Side-chain swaps in a minibinder against YfiT

The binder covers a largely helical surface of YfiT, a putative metal-dependent hydrolase from bacteria, where tryptophans, a leucine and several histidines lie between loops and charged side chains. All structures and outcomes here are computed rather than measured, with each effect coming from a comparison of predicted interfaces.

Target sequence: MTSVNLSYPIGEYKPRESISKEQKDKWIQVLEEVPAKLKQAVEVMTDSQLDTPYRDGGWTVRQVVHHLADSHMNSYIRFKLSLTEETPAIRPYDEKAWSELKDSKTADPSGSLALLQELHGRWTALLRTLTDQQFKRGFYHPDTKEIITLENALGLYVWHSHHHIAHITELSRRMGWS

Starting design, 74 residues: ELSSYAFFIRLFRAYDDAPAGGGSDEDLIELEIFWDVVVEEGLSDDEAEQVLREVFPEFSDADFEEAARRRAAR

Structure prediction before any mutation:
Amino acid sequence: MTSVNLSYPIGEYKPRESISKEQKDKWIQVLEEVPAKLKQAVEVMTDSQLDTPYRDGGWTVRQVVHHLADSHMNSYIRFKLSLTEETPAIRPYDEKAWSELKDSKTADPSGSLALLQELHGRWTALLRTLTDQQFKRGFYHPDTKEIITLENALGLYVWHSHHHIAHITELSRRMGWS
Amino acid sequence: ELSSYAFFIRLFRAYDDAPAGGGSDEDLIELEIFWDVVVEEGLSDDEAEQVLREVFPEFSDADFEEAARRRAAR
Repeated sequence: MTSVNLSYPIGEYKPRESISKEQKDKWIQVLEEVPAKLKQAVEVMTDSQLDTPYRDGGWTVRQVVHHLADSHMNSYIRFKLSLTEETPAIRPYDEKAWSELKDSKTADPSGSLALLQELHGRWTALLRTLTDQQFKRGFYHPDTKEIITLENALGLYVWHSHHHIAHITELSRRMGWS
Repeated sequence: ELSSYAFFIRLFRAYDDAPAGGGSDEDLIELEIFWDVVVEEGLSDDEAEQVLREVFPEFSDADFEEAARRRAAR
């Protein structure tokens, strides 16, 4: 029996040597637009809709909104650590445990939406100042045991945002809410 | 360009929950969502399918055909 590979070793996939400036600029713009897209997806939802899991066994829409805020606060800090320290080890967090906390399960999404708006404004303003050399800096993730460059982390969080917003919009489509 | 999208899906899976695979309705919904995201990033449906087949080898041809059918029916 082959043991389950508990890591998807990022190092076994050779990322592109460099992400073009055009691609980085596009991703920064997408990241800046994320809070408005998320708000548009959820602002008209009732509490019943917000408390609907995006799939059987998954988080509710409410939890997804708060997760995005939690995740992106951690990411912003990791970017600043990577810009000020040499390949810092970041502290992972238990996203499932965080999403089970009472604020994630019950709080109105408006607070996290407002937080994301201001956070992404600060985050993208920072990203627009970075040189190519600064984008090659990175952080070490103890759980994955990989070093992730800031340019790859930028792409990761664009995908993270797209993926979770898609969970919400696909749920709305399936349920006929839009 | 296609390898860049495969890399970022794998990177995302390393940081977040991956779909289980194997053709349940919930697994197919996740496949459709990844497909939607890849198309939103600018790939055609065929290019997206090519990337997703590389990244999710646990999904069968039948799974991909069903996901394609569901997306087309929208």

At the start, the binder's first helix lays aromatic side chains against target Trp27, Leu156 and Trp159. Its second helix follows the target from Trp159 to Arg174 and reaches the loop holding Arg55. Each variant is made from, and compared with, the best design so far.

The first variant is F12A/D16H, in the first helix. Binder Phe12 touches target Leu156, His160 and His163, while binder Asp16 sits near the like charge of target Glu95. Predicted affinity is about the same, and the pair is not kept. The alanine touches target Trp159 and the histidine meets His164. Relief of charge repulsion might offset the lost ring, but the two effects cannot be separated.

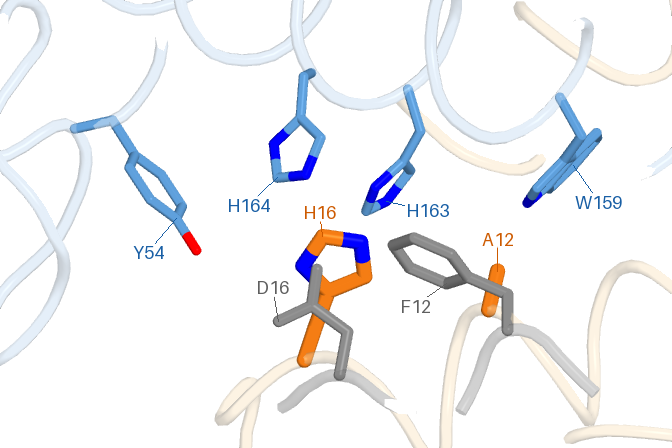
F12A/D16H near target Tyr54, Trp159, His163 and His164, with old side chains gray, new ones orange and target residues blue. The close-ups each come from a single predicted structure, whose polar contacts are dashed; the text goes by what most predictions agree on, which may be fewer bonds.

E41M replaces a second-helix glutamate that rests on target Trp159 and hydrogen bonds to His162. Predicted affinity hardly moves, so the starting design stays. The methionine reaches target Trp27, Val158 and Trp159, but the binder shifts and loses contacts at target Leu156 and Arg55. Gains and losses may cancel.

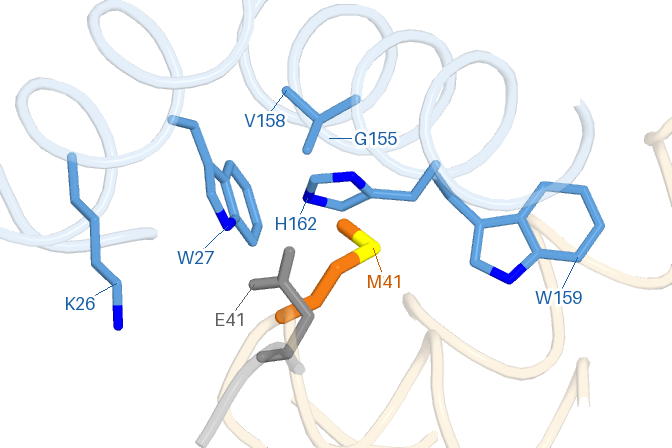
E41M among target Trp27, Val158, Trp159 and His162.

R10S shortens a first-helix arginine that lies against target Tyr13 and hydrogen bonds to it. The variant is expected to bind about as well and is set aside. Serine only grazes that tyrosine, which suggests that the arginine's bond contributes little.

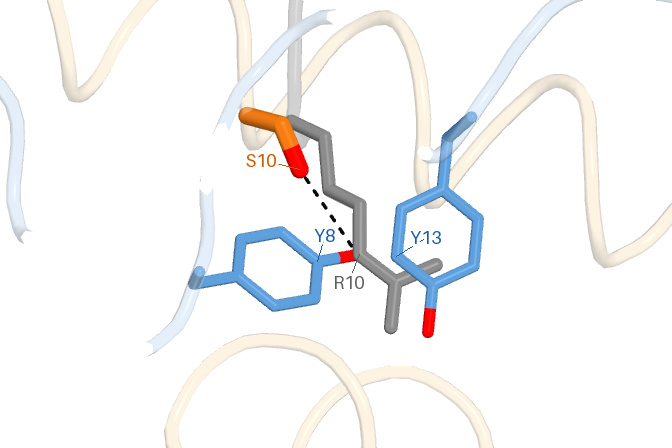
R10S beside target Tyr8 and Tyr13.

F8R puts a charge where a first-helix ring touches target Ile19, Trp27, Asn152 and Gly155. There is no clear change in predicted affinity, and phenylalanine stays. Arginine retains only target Trp27, and binder Glu30 loses its salt bridge to target Arg55. The contacts do not explain why these losses are tolerated.

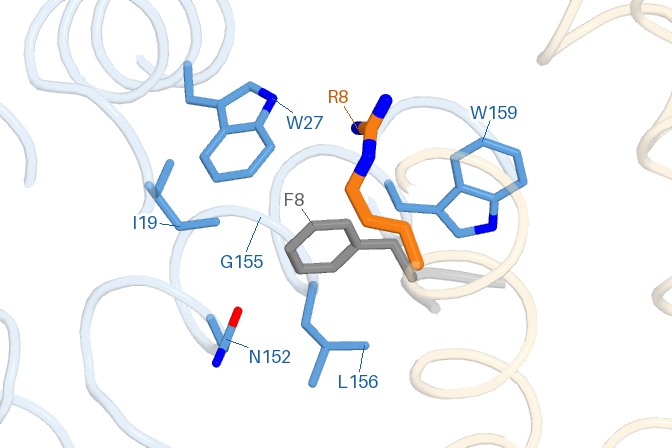
F8R with target Ile19, Trp27, Asn152 and Gly155.

L11H changes a first-helix leucine in contact with target Ile10 and Leu156. Predicted affinity is higher, and this becomes the best design so far. Histidine keeps the Leu156 contact as the binder repositions. Binder Phe8 now reaches target Leu156, binder Glu30 lies against target Arg55, and binder Val37 meets target His163, while binder Phe7 and Tyr15 lose contacts. Since the histidine gains no partner, the benefit probably comes from the new seating of both helices.

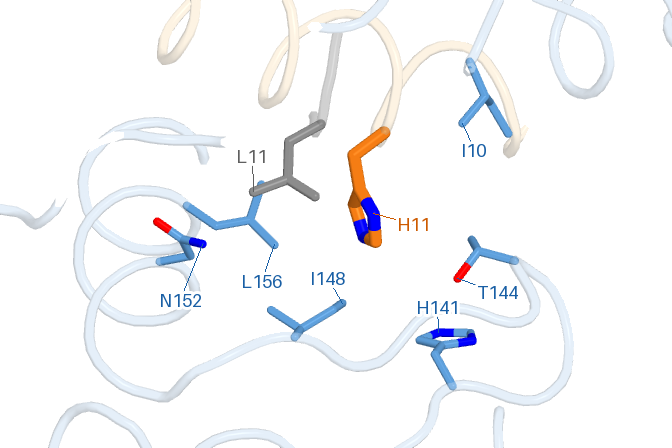
L11H with target Ile10, His141, Ile148 and Leu156.

F7S/F8M removes two adjacent rings from the first helix. Binder Phe7 now only brushes target Arg16, Glu146 and Asn152, whereas binder Phe8 sits against target Trp27, Gly155, Leu156 and Trp159. The result is expected to be a weaker binder and is dropped. In a shifted pose, serine has no steady partner and methionine holds only target Leu156. Lost nonpolar contact is a likely cause, though neither swap can be blamed alone.

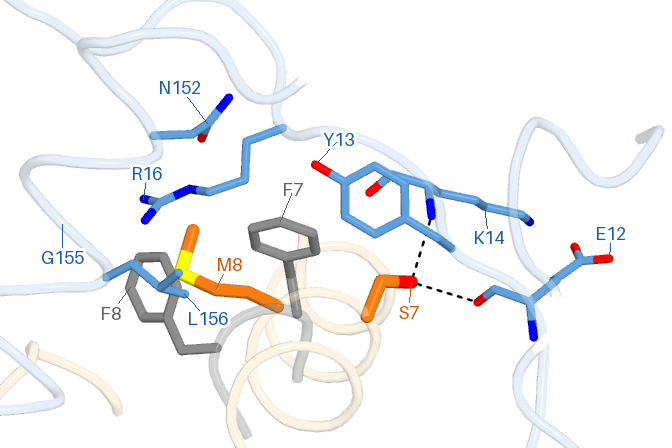
F7S/F8M near target Arg16, Asn152, Gly155 and Leu156.

F8M/F12M combines the same swap at binder Phe8 with one at Phe12, whose ring now touches target Leu156, Trp159 and His160. Predicted affinity is lower, so both rings stay. Binder Met8 keeps the old ring's partners, but Met12 loses target Leu156, and the second helix gives up contacts with target Trp159, His162 and His163 as the binder moves. Flat, rigid rings may fit this patch better than a pair of flexible chains.

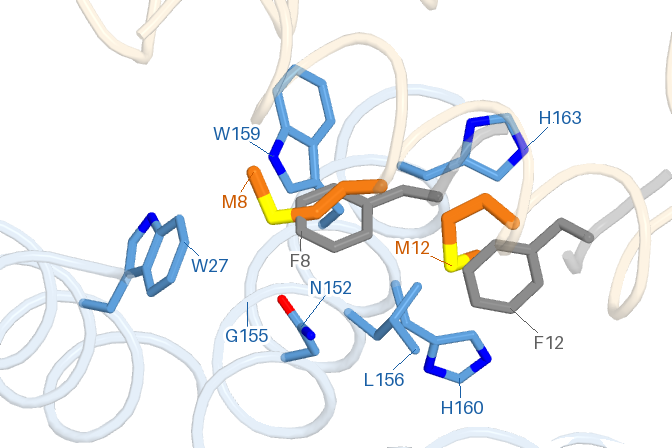
F8M/F12M against target Trp27, Leu156, Trp159 and His160.

D16P alters an aspartate at the end of the first helix that has no steady target contact in the current pose. This variant is predicted to bind more weakly and is discarded. Proline finds no partner either, and binder Val37 and Glu40 lose contact with target His163 and His162, respectively. Proline lacks a backbone amide hydrogen and may distort the helix end, disturbing how the second helix sits.

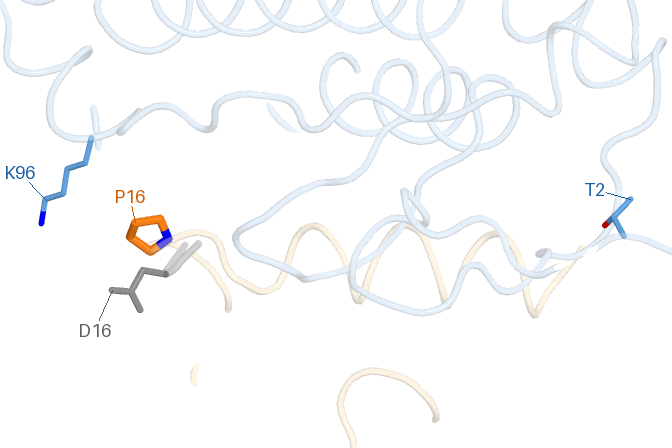
D16P with target Thr2 and Lys96.

F7L trades the ring that skims target Arg16, Glu146 and Asn152 for a smaller, branched side chain. Predicted affinity is lower, and the swap is not kept. Leucine makes only a glancing contact with target Glu146, while binder Glu30 and Arg74 no longer rest against target Arg55 and Arg173. The ring may help seat the binder, but its sparse contacts do not explain the result well.

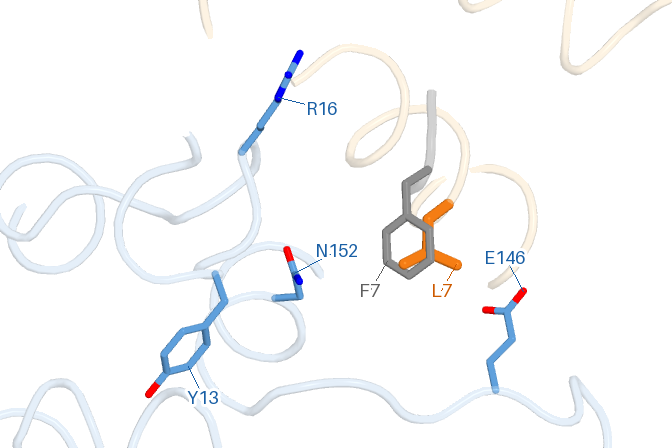
F7L near target Tyr13, Arg16, Glu146 and Asn152.

E41M is now made on the design carrying L11H, where the glutamate's only contact is a hydrogen bond to target His162. The variant is expected to be a stronger binder and becomes the best design so far. Methionine settles among target Trp27, Gly155, Val158 and Trp159, and its backbone hydrogen bonds to Trp27. Binder Ser4, Tyr5 and Phe7 also gain contacts with target Asn152, Trp27 and Leu156, respectively. A nonpolar chain plausibly suits this site, although the earlier neutral result implies that the benefit depends on L11H, perhaps through its pose.

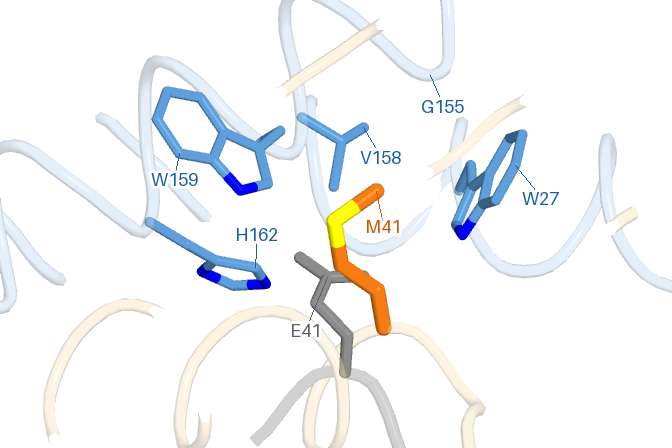
E41M among target Trp27, Gly155, Val158, Trp159 and His162.

F7E/F12E makes two first-helix positions acidic. Binder Phe7 at this point touches target Arg16, Ile148 and Leu156, and binder Phe12 touches target Leu156, Tyr157, Trp159 and His160. Predicted affinity is far lower, and both swaps are dropped. Binder Glu7 forms a salt bridge with target Arg16, but Glu12 retains only target Trp159, and the pose changes. One salt bridge probably cannot repay the lost ring contacts and the cost of drawing carboxylates out of water onto a largely nonpolar surface.

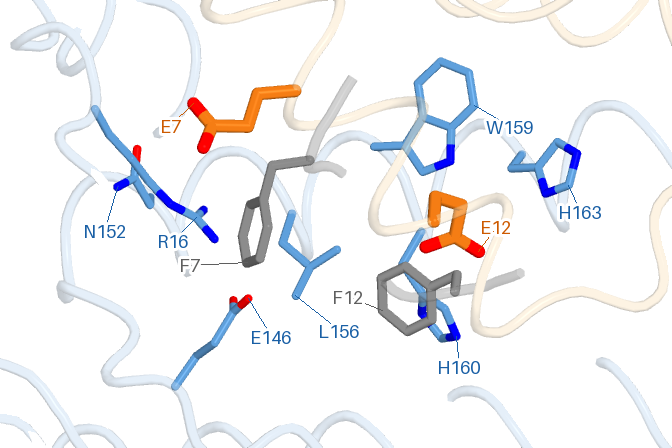
F7E/F12E with target Arg16, Leu156, Trp159 and His160.

E1D/S4R changes the binder's amino-terminal end, where the backbone of Glu1 hydrogen bonds to target Glu17, and binder Ser4, in the first helix, bonds to target Asn152. With higher predicted affinity, this becomes the best design so far. Aspartate only just reaches Glu17. Arginine keeps the Asn152 bond, adds bonds to target Tyr13 and the Glu17 backbone, and lies along target Tyr13 and Ile19. Its reach into this loop is the likelier explanation, though neither swap is tested alone.

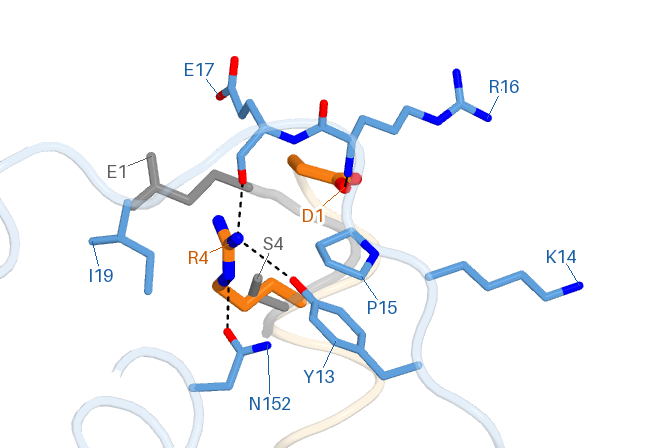
E1D/S4R beside target Tyr13, Glu17, Ile19 and Asn152.

Y15G removes a first-helix tyrosine that lightly touches target Glu95, Asp143 and Thr144. Expected binding is essentially unchanged, and the swap is not carried forward. Glycine has no steady partner, so the ring seems to add little in this pose.

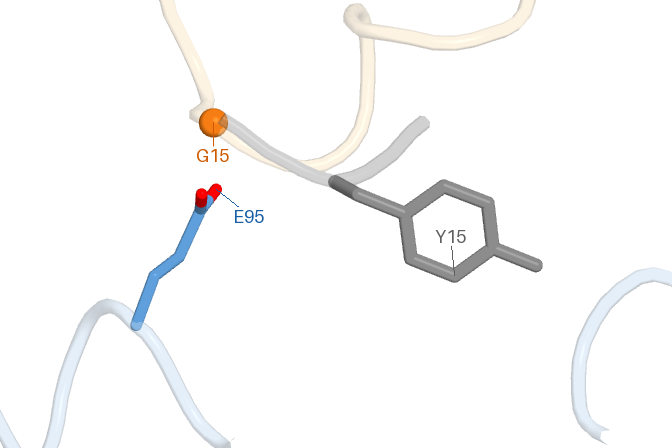
Y15G near target Glu95.

E26M replaces a second-helix glutamate that lies against target Arg55 and Asp56 and hydrogen bonds to the latter's backbone. Predicted affinity stays level, and glutamate is retained. Methionine meets target Arg174 instead, while a few contacts elsewhere lapse, including the bond from binder Glu30 to target His163. The new contact may compensate, or the old ones may be worth little.

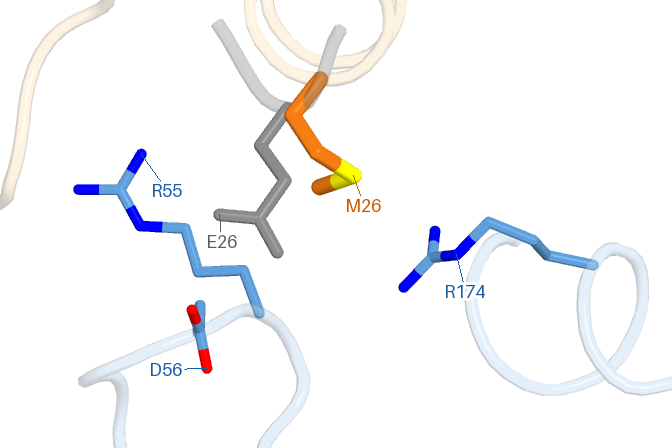
E26M with target Arg55, Asp56 and Arg174.

Y15T puts a small polar residue in place of the tyrosine that grazes target Glu95, Asp143 and Thr144. The variant is expected to bind about equally well, so tyrosine stays. Threonine rests against target Glu95. Together with the glycine result, this suggests that side-chain size matters little here.

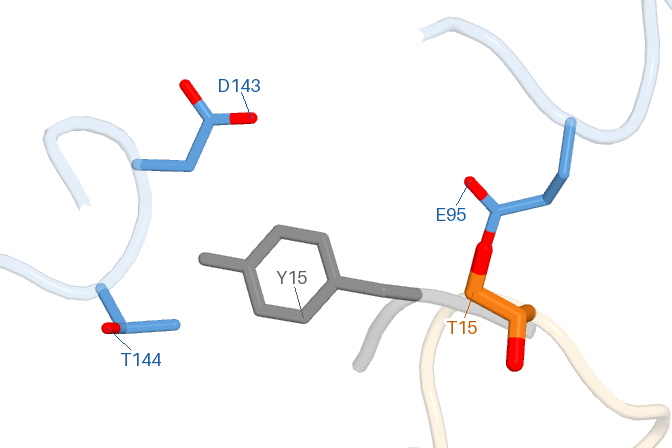
Y15T beside target Glu95, Asp143 and Thr144.

D1P/H11N changes the terminal aspartate, in faint contact with target Glu17, and the first-helix histidine that touches target Leu156. Predicted affinity is lower, and the pair is dropped. Proline lies against Glu17 and asparagine still touches Leu156, but binder Phe12 loses target Tyr157. Asparagine, smaller and less favorable in helices, may seat the helix less well than histidine, though the proline could also contribute.

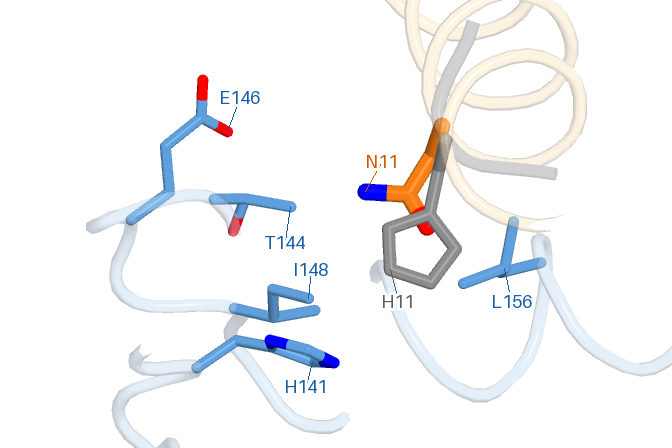
H11N with target His141, Thr144, Ile148 and Leu156.

The best design overall carries E1D/S4R/L11H/E41M. Its interface is modelled with confidence, and it is expected to be a far stronger binder than the starting design.

Final sequence: DLSRYAFFIRHFRAYDDAPAGGGSDEDLIELEIFWDVVVEMGLSDDEAEQVLREVFPEFSDADFEEAARRRAAR

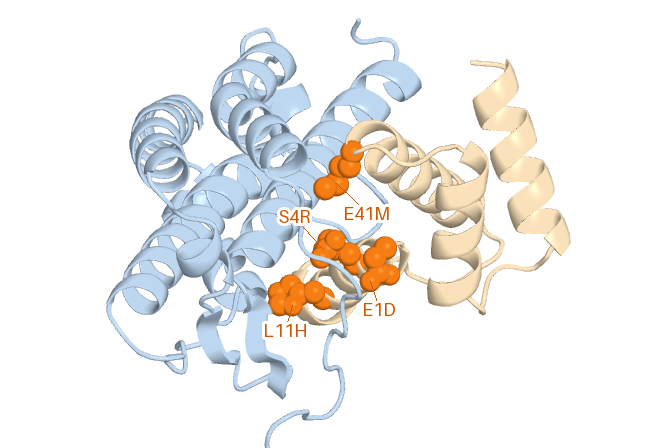
The whole final complex, with the target pale blue, the binder pale orange and side chains that differ from the start as orange spheres.

The predictions favor a binder that covers target Trp27, Leu156 and Trp159 with large nonpolar side chains. Phenylalanines at binder positions 7, 8 and 12 do this from the first helix, although only position 7 shows a loss from a single swap, and the starting design tolerates F8R and F12A/D16H. Histidine is favored at position 11 and, once it is present, methionine at position 41. Arginine at position 4, tested together with aspartate at position 1, supplies hydrogen bonds to the target loop around Tyr13. On the second helix, binder Ile33, Phe34 and Val37 add nonpolar contact and Glu30 bonds to target His163 and His167, though none of these is varied.

Binder positions 10, 15 and 26 tolerate the swaps tried. The predictions disfavor proline at position 16, leucine at position 7, the D1P/H11N pair and, with His11 in place, replacing the first-helix phenylalanines in pairs, above all with acidic residues at positions 7 and 12.